# Nanobody replacements against a Cyanophyceae cAMP phosphodiesterase

An aspartate on a helical face of the Cyanophyceae cAMP phosphodiesterase holds the CDR3 loop of the starting nanobody in two ways, by a salt bridge and by a backbone hydrogen bond. Glutamates, amides and hydrophobic side chains make up most of the surrounding site. All structures here are predictions, and the changes in binding are computed from them rather than measured.

Target sequence: MVGGTVAGFRPQGLVFVPRPFPARLAAVLVGTLSLAPLPSLAQAAAAAKPASMELMNDLSLAAAVNTCELAVESKVPVQSAVLSTAKAITYVVTSRYGGQIGNTTKLQPEQIANGAIIQTVARVKQGCYGKLNATDKKFVDEVMADFEKQVKAQGKKK

Starting nanobody: EVQLVESGGGLVQPGGSLRLSCAASGFTFSIYAMSWVRQAPGKGLEWIGRIFKDGSTSYNPSLESLVTISRDNSKNTLYLQMNSLRAEDTATYYCARTFLFGGGNPVDDIAYWGQGTTVTVSS

A model of the two together, with the target as the first chain:
Amino acid sequence: MVGGTVAGFRPQGLVFVPRPFPARLAAVLVGTLSLAPLPSLAQAAAAAKPASMELMNDLSLAAAVNTCELAVESKVPVQSAVLSTAKAITYVVTSRYGGQIGNTTKLQPEQIANGAIIQTVARVKQGCYGKLNATDKKFVDEVMADFEKQVKAQGKKK
Amino acid sequence: EVQLVESGGGLVQPGGSLRLSCAASGFTFSIYAMSWVRQAPGKGLEWIGRIFKDGSTSYNPSLESLVTISRDNSKNTLYLQMNSLRAEDTATYYCARTFLFGGGNPVDDIAYWGQGTTVTVSS
Repeated sequence: MVGGTVAGFRPQGLVFVPRPFPARLAAVLVGTLSLAPLPSLAQAAAAAKPASMELMNDLSLAAAVNTCELAVESKVPVQSAVLSTAKAITYVVTSRYGGQIGNTTKLQPEQIANGAIIQTVARVKQGCYGKLNATDKKFVDEVMADFEKQVKAQGKKK
Repeated sequence: EVQLVESGGGLVQPGGSLRLSCAASGFTFSIYAMSWVRQAPGKGLEWIGRIFKDGSTSYNPSLESLVTISRDNSKNTLYLQMNSLRAEDTATYYCARTFLFGGGNPVDDIAYWGQGTTVTVSS
């Protein structure tokens, strides 16, 4: 199989950078930042860049792989796993990326979560769907049917 | 199949209060935003408000002081509490479910409508 995960779960195969927070480096930066442009922490928050589509694609892929593992191996309902990972994705976008994805204006958390649900479920349908129980298949089909209905309805407005 | 059944409408006097209910079935109630919409006789649709899956709400500013929307996900039920009712609040009240990817325009994002329940405010 094309091994679905090449993410950082393989520390020996990929050099992941430990997150070193050397006290000496932090102290030096604090000293430099005292001369840096005012108000650097507020500017950093205001200057948060939007989440890229590449990031969102990777997050939804990780969410789908996790959902499939939990549903197939541990019988966790797909609905539960998807809602949990959608909350995690929403937290990342709101706290680190100003609530923005690509070229959007700032999105509400509900909009981010619902997009994450749809992207994750779409990948679950393309991946482990055949191994899901009837309740989980029904949930996946409901979400995909709702999205398809909306796309059809919105296509007439464009 | 998606079903939305409103109840609790009827005749009420001016200044009175009323709570409408909407029983939902045929979909995973807890993941969708839900709206209340009303239509006075001979008038267009007026969006009242929306409740998101986390329980947070957004209201039509002109109605915000008069209404409260709540939901009970364990009972698949949506509620509309209305207070200090006036003759101009006479309308058919609809329960509505949005598309999952909605959350923009509150009326255009509606995927399913209930049959409506009629509220008449008259002395």

Numbering runs sequentially along each chain, without an antibody scheme, and the aspartate is target D146. Each variant is compared with the template, the best design up to that point.

## F52->G

Binder F52, in CDR2, rests against target E110. F52->G likely leaves the binder neither tighter nor looser, and the template is unchanged.

G52 only grazes E110. Binder K53 loses its packing and salt bridge there, and binder F101 its packing against target Q150. Two new contacts may compensate: binder R50 pairs with E110, and binder Y32 leans on target D146.

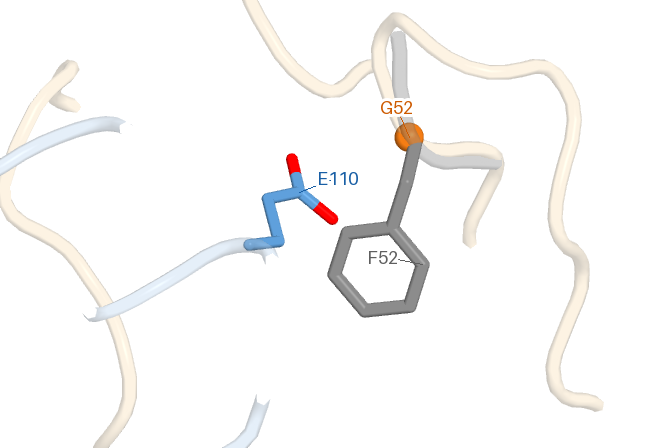
F52->G near target E110, with the old side chain gray, the new one orange and target residues blue. Only one of the repeated predictions is pictured each time, with dashes for its possible hydrogen bonds; only those that persist from model to model count as bonds in the text.

## Y32->R

Binder Y32, in CDR1, lies against target E142 and hydrogen-bonds to it. Y32->R appears to impair predicted binding severely, so tyrosine stays.

The variant has no reliable modelled position on the target. Arginine complements the local negative charge, but that may be a poor substitute for a rigid ring and its hydroxyl.

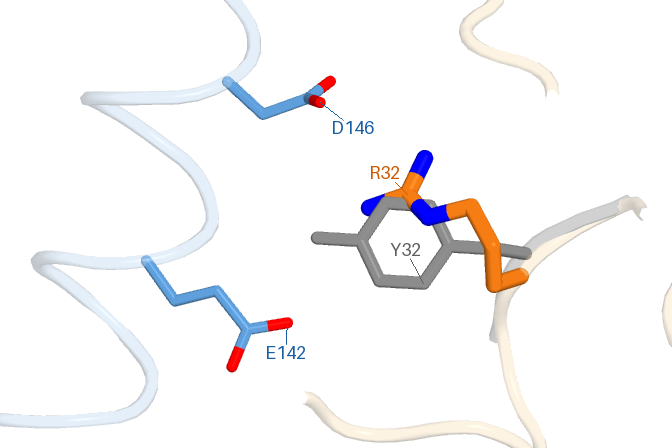
Y32->R laid onto the template's pose, near target E142 and D146.

## F101->L

Binder F101, in CDR3, contacts target G115, I118, F147 and Q150, with a backbone hydrogen bond to Q150. With F101->L in place, computed binding rises, and this variant becomes the template.

L101 keeps the hydrogen bond and settles against target N114, I118 and F147, while binder Y32 gains contact with target D146. A smaller, branched hydrophobe probably fits this patch more comfortably than a ring.

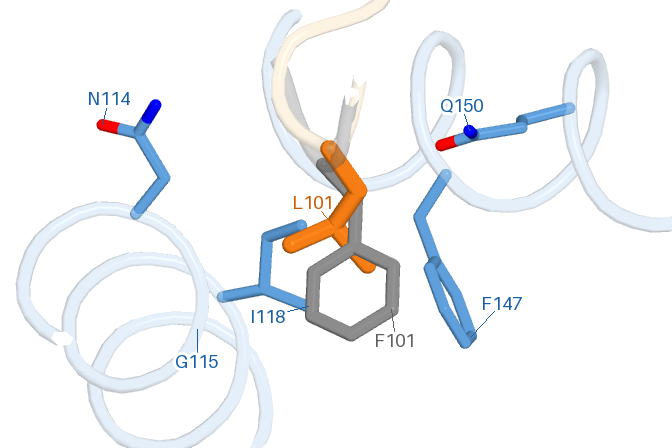
F101->L among target N114, G115, I118, F147 and Q150.

## I31->W

Binder I31, in CDR1, sits on target L83 and F139. I31->W is predicted to give a much looser binder than the template and is dropped.

No dependable binding arrangement emerges. Tryptophan is also hydrophobic, but its indole is probably too bulky for a spot that closely matches isoleucine.

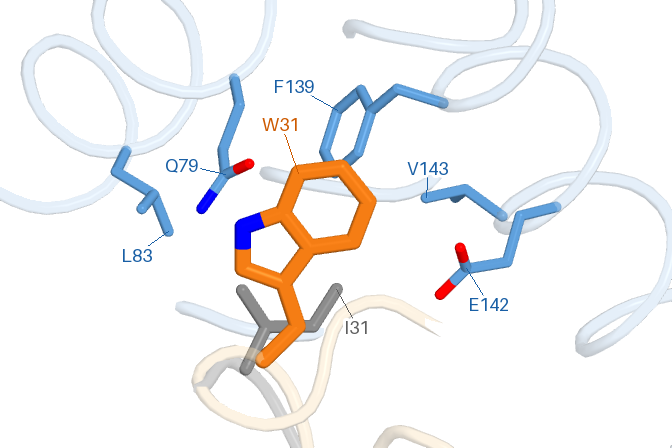
I31->W laid onto the template's pose, near target Q79, L83, F139, E142 and V143.

## F52->S

Serine replaces binder F52, the CDR2 ring lying against target E110. F52->S appears to weaken modelled binding greatly, so F52 remains.

The complex cannot be placed with confidence. Loss of the ring alone is an insufficient explanation, since glycine is tolerated in the starting design. Serine may not permit the same compensation, or the changed template may matter.

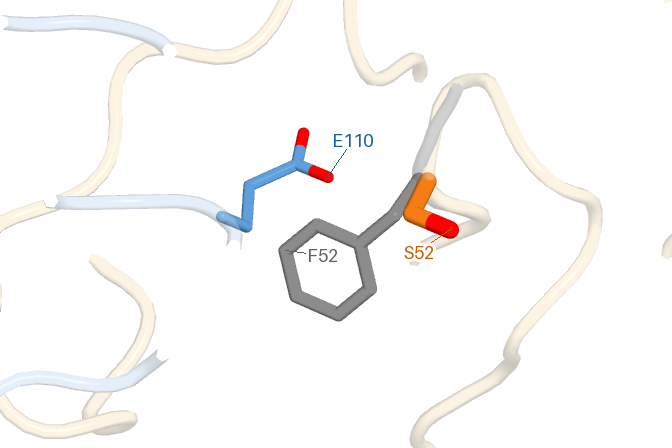
F52->S laid onto the template's pose, beside target E110.

## D108->E

In this template, binder D108 of CDR3 meets target K157 through packing, a salt bridge and a backbone hydrogen bond. With D108->E in place, predicted binding falls steeply, and aspartate is retained.

E108 finds no lasting partner on the target, the nanobody shifts, and binder Y32 loses its contact with target D146. The charge is the same, so the extra methylene probably upsets the loop's geometry.

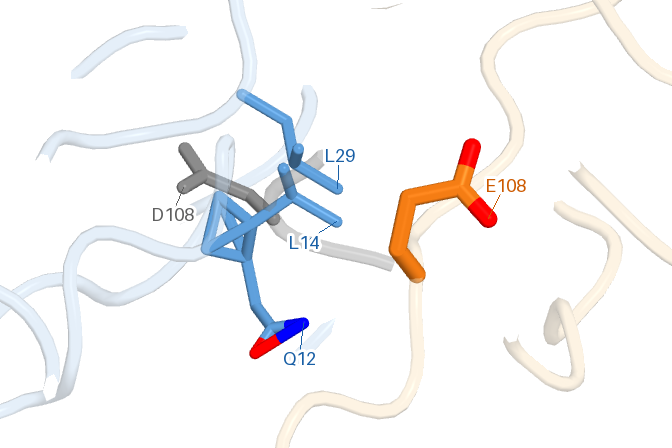
D108->E with the old binder laid onto the new pose, showing target Q12, L14 and L29.

## V107->L

Binder V107, in CDR3, has no persistent contact with the target. V107->L likely makes the binder tighter in the model and is carried forward.

L107 has no persistent contact either, so the interface does not explain the gain. An effect on loop shape is possible.

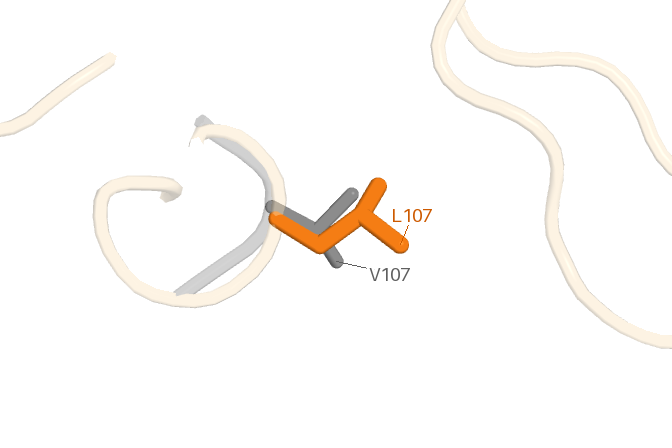
V107->L with the old binder laid onto the new pose and no target residue near enough to draw.

## I31->V

Valine takes one carbon from binder I31, the CDR1 partner of target L83 and F139. I31->V appears to cost a great deal of predicted binding, and the template stands.

V31 still reaches both residues, but the pose moves. The nanobody may have to reposition to keep the shorter side chain in contact. Together with the tryptophan result, this suggests a narrow size tolerance.

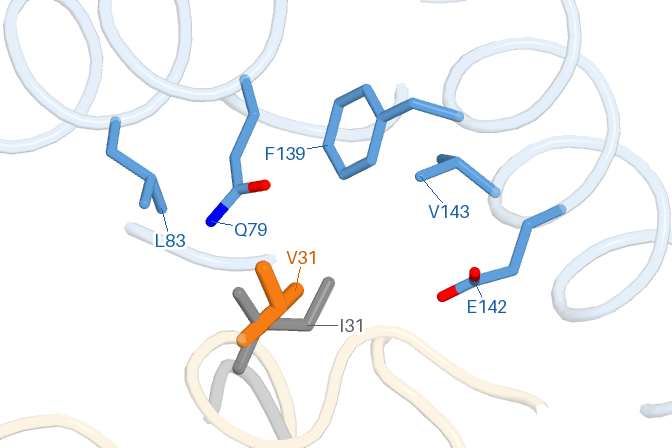
I31->V near target Q79, L83, F139, E142 and V143.

## T98->H

Binder T98, in CDR3, only brushes target D146. With T98->H in place, modelled binding rises, and histidine joins the template.

H98 touches D146 just as lightly, leaving the gain unexplained by contacts. It might help position its binder neighbours R97 and F99, which engage the target directly.

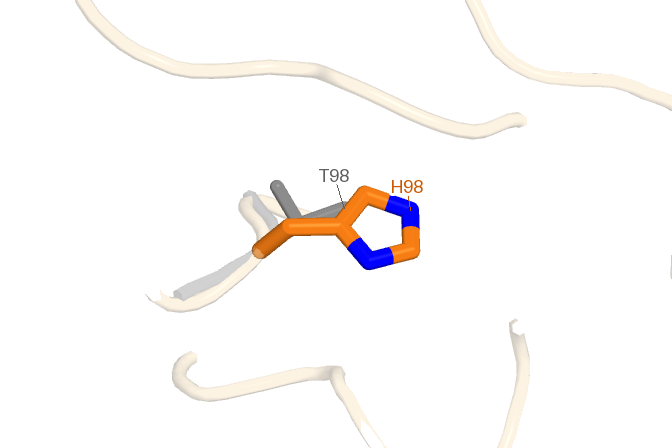
T98->H, with no target residue near enough to draw.

## I31->S

Serine puts a small hydroxyl side chain where binder I31 meets target L83 and F139. I31->S is expected to make the binder far looser than the template and is not kept.

The prediction settles on no trustworthy pose. Serine probably lacks both the reach and the nonpolar surface to cover these two residues.

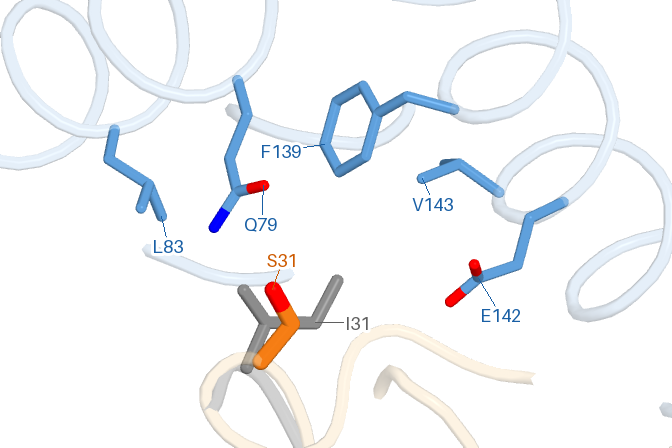
I31->S laid onto the template's pose, near target Q79, L83, F139, E142 and V143.

## L101->T

Binder L101 now presses against target I118 and F147 and has a backbone hydrogen bond to Q150. L101->T appears to impair computed binding, so leucine stays.

T101 retains the I118 contact and the backbone bond, and adds another hydrogen bond to Q150, but loses F147. Hydrophobic contact with that ring seems to be worth more than the added polar bond.

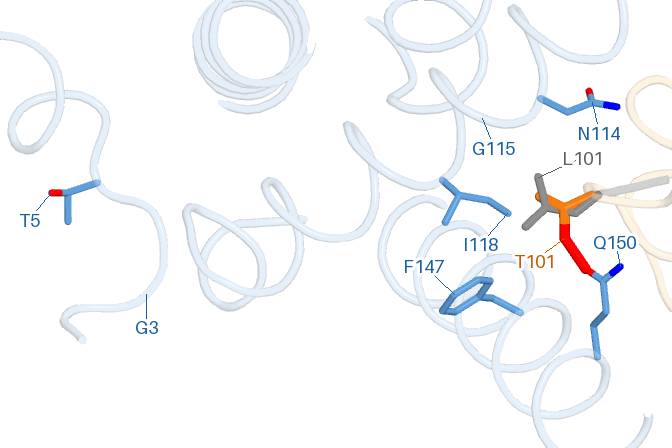
L101->T with target residues including N114, G115, I118, F147 and Q150.

## Y32->R on the updated template

Binder Y32 now lies across target E142 and D146 and still hydrogen-bonds to E142. With Y32->R in place, predicted binding falls sharply, and the template keeps tyrosine.

This time R32 has defined contacts, forming salt bridges with both acids and resting on D146. These pairs may not repay the cost of stripping water from the charges, ordering a flexible side chain and losing the ring.

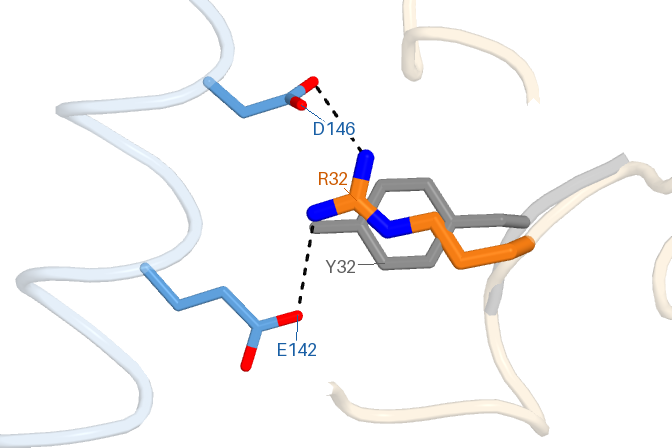
Y32->R beside target E142 and D146.

## F27->Y

Binder F27, in CDR1, makes only glancing contact with target E142. F27->Y is predicted to make the binder neither tighter nor looser, and it is not adopted.

Y27 remains at the margin of E142. Its hydroxyl gains no bond to the target, which probably accounts for the level result.

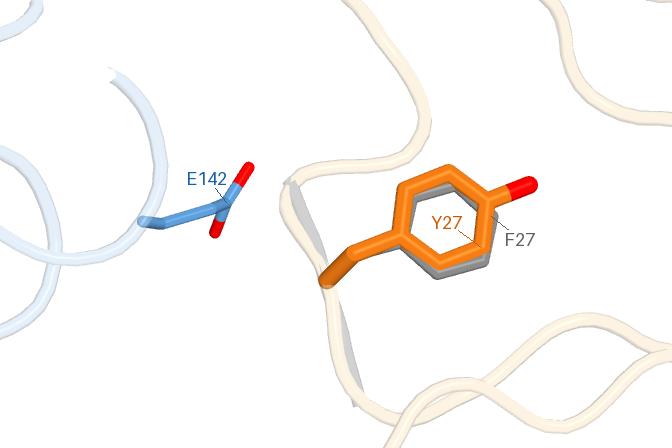
F27->Y near target E142.

## L100->H

Binder L100, in CDR3, nestles among target N114, I118, V143 and D146, with backbone hydrogen bonds to N114 and D146. L100->H appears to damage modelled binding badly, so leucine is kept.

No convincing pose is found. A flat, polar imidazole probably suits I118 and V143 poorly, and a misfit here could also disturb both backbone bonds.

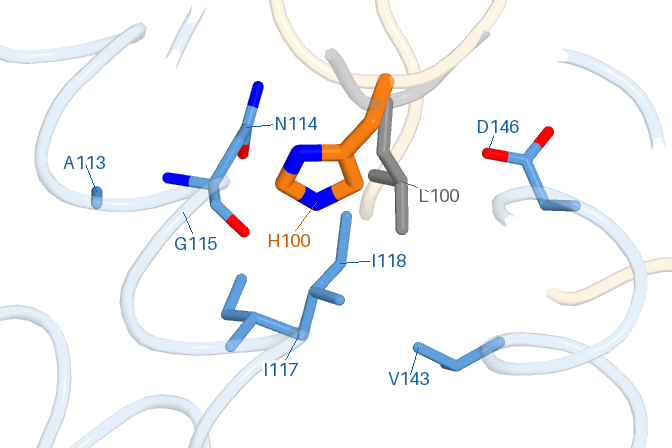
L100->H laid onto the template's pose, with target residues including N114, I118, V143 and D146.

## G102->H

Binder G102, in CDR3, scarcely reaches target Q111. With G102->H in place, computed binding stays about level, and the template is unchanged.

H102 makes a backbone hydrogen bond to target Q111 and a hydrogen bond to target N114. Their benefit may be offset by lost bonds to water or by the loss of glycine's backbone freedom.

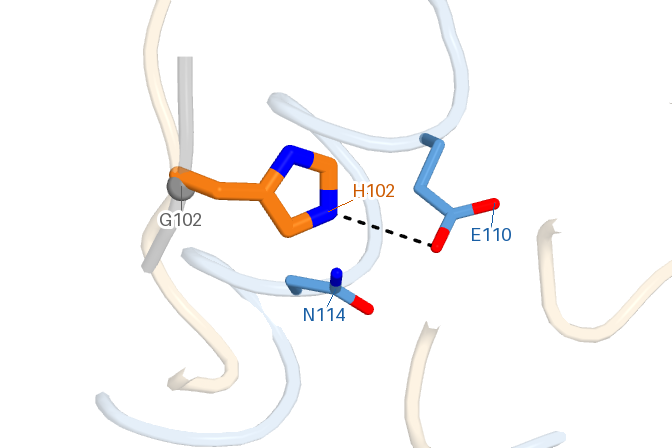
G102->H near target E110 and N114.

## T98->H + F101->L + V107->L

The best design overall carries these three CDR3 replacements. It is predicted to bind far better than the start, and its interface is modelled with confidence.

Final nanobody: EVQLVESGGGLVQPGGSLRLSCAASGFTFSIYAMSWVRQAPGKGLEWIGRIFKDGSTSYNPSLESLVTISRDNSKNTLYLQMNSLRAEDTATYYCARHFLLGGGNPLDDIAYWGQGTTVTVSS

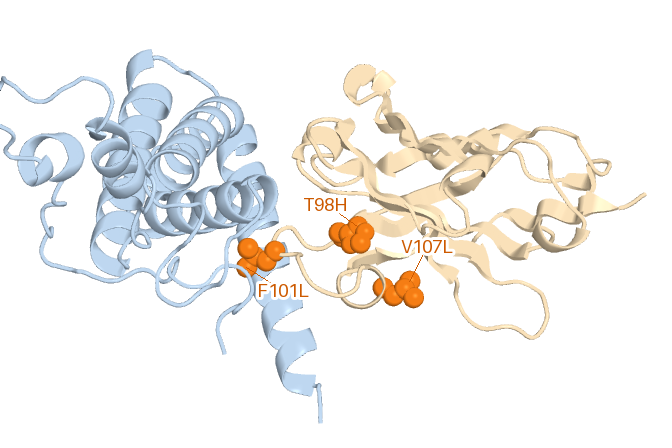
The whole final complex, with the target pale blue, the binder pale orange and the side chains of T98->H + F101->L + V107->L as orange spheres.

## What the target wants from a binder

The predictions favor closely fitted hydrophobic side chains. Binder L100 and L101 cover target I118, V143 and F147, supported by backbone hydrogen bonds to N114, D146 and Q150. Leucine beats histidine at 100, and both phenylalanine and threonine at 101. Against target L83 and F139, binder position 31 favors isoleucine over the larger, shorter and polar alternatives tried.

At the acidic part of the site, the models favor tyrosine over arginine at binder 32. The best design also retains binder T28 bonded to target E142, binder R97 paired with target D146, and binder F52 and K53 against target E110. Binder F99, A111 and Y112 cover target K149. Of these supporting positions only 52 is varied, and serine there is best avoided.

Elsewhere in the binder's CDR3, the predictions prefer H98 and L107 despite little direct contact, and aspartate over glutamate at 108. They argue against trading well-fitted packing for extra hydrogen bonds or salt bridges, and against assuming that a one-carbon change is harmless.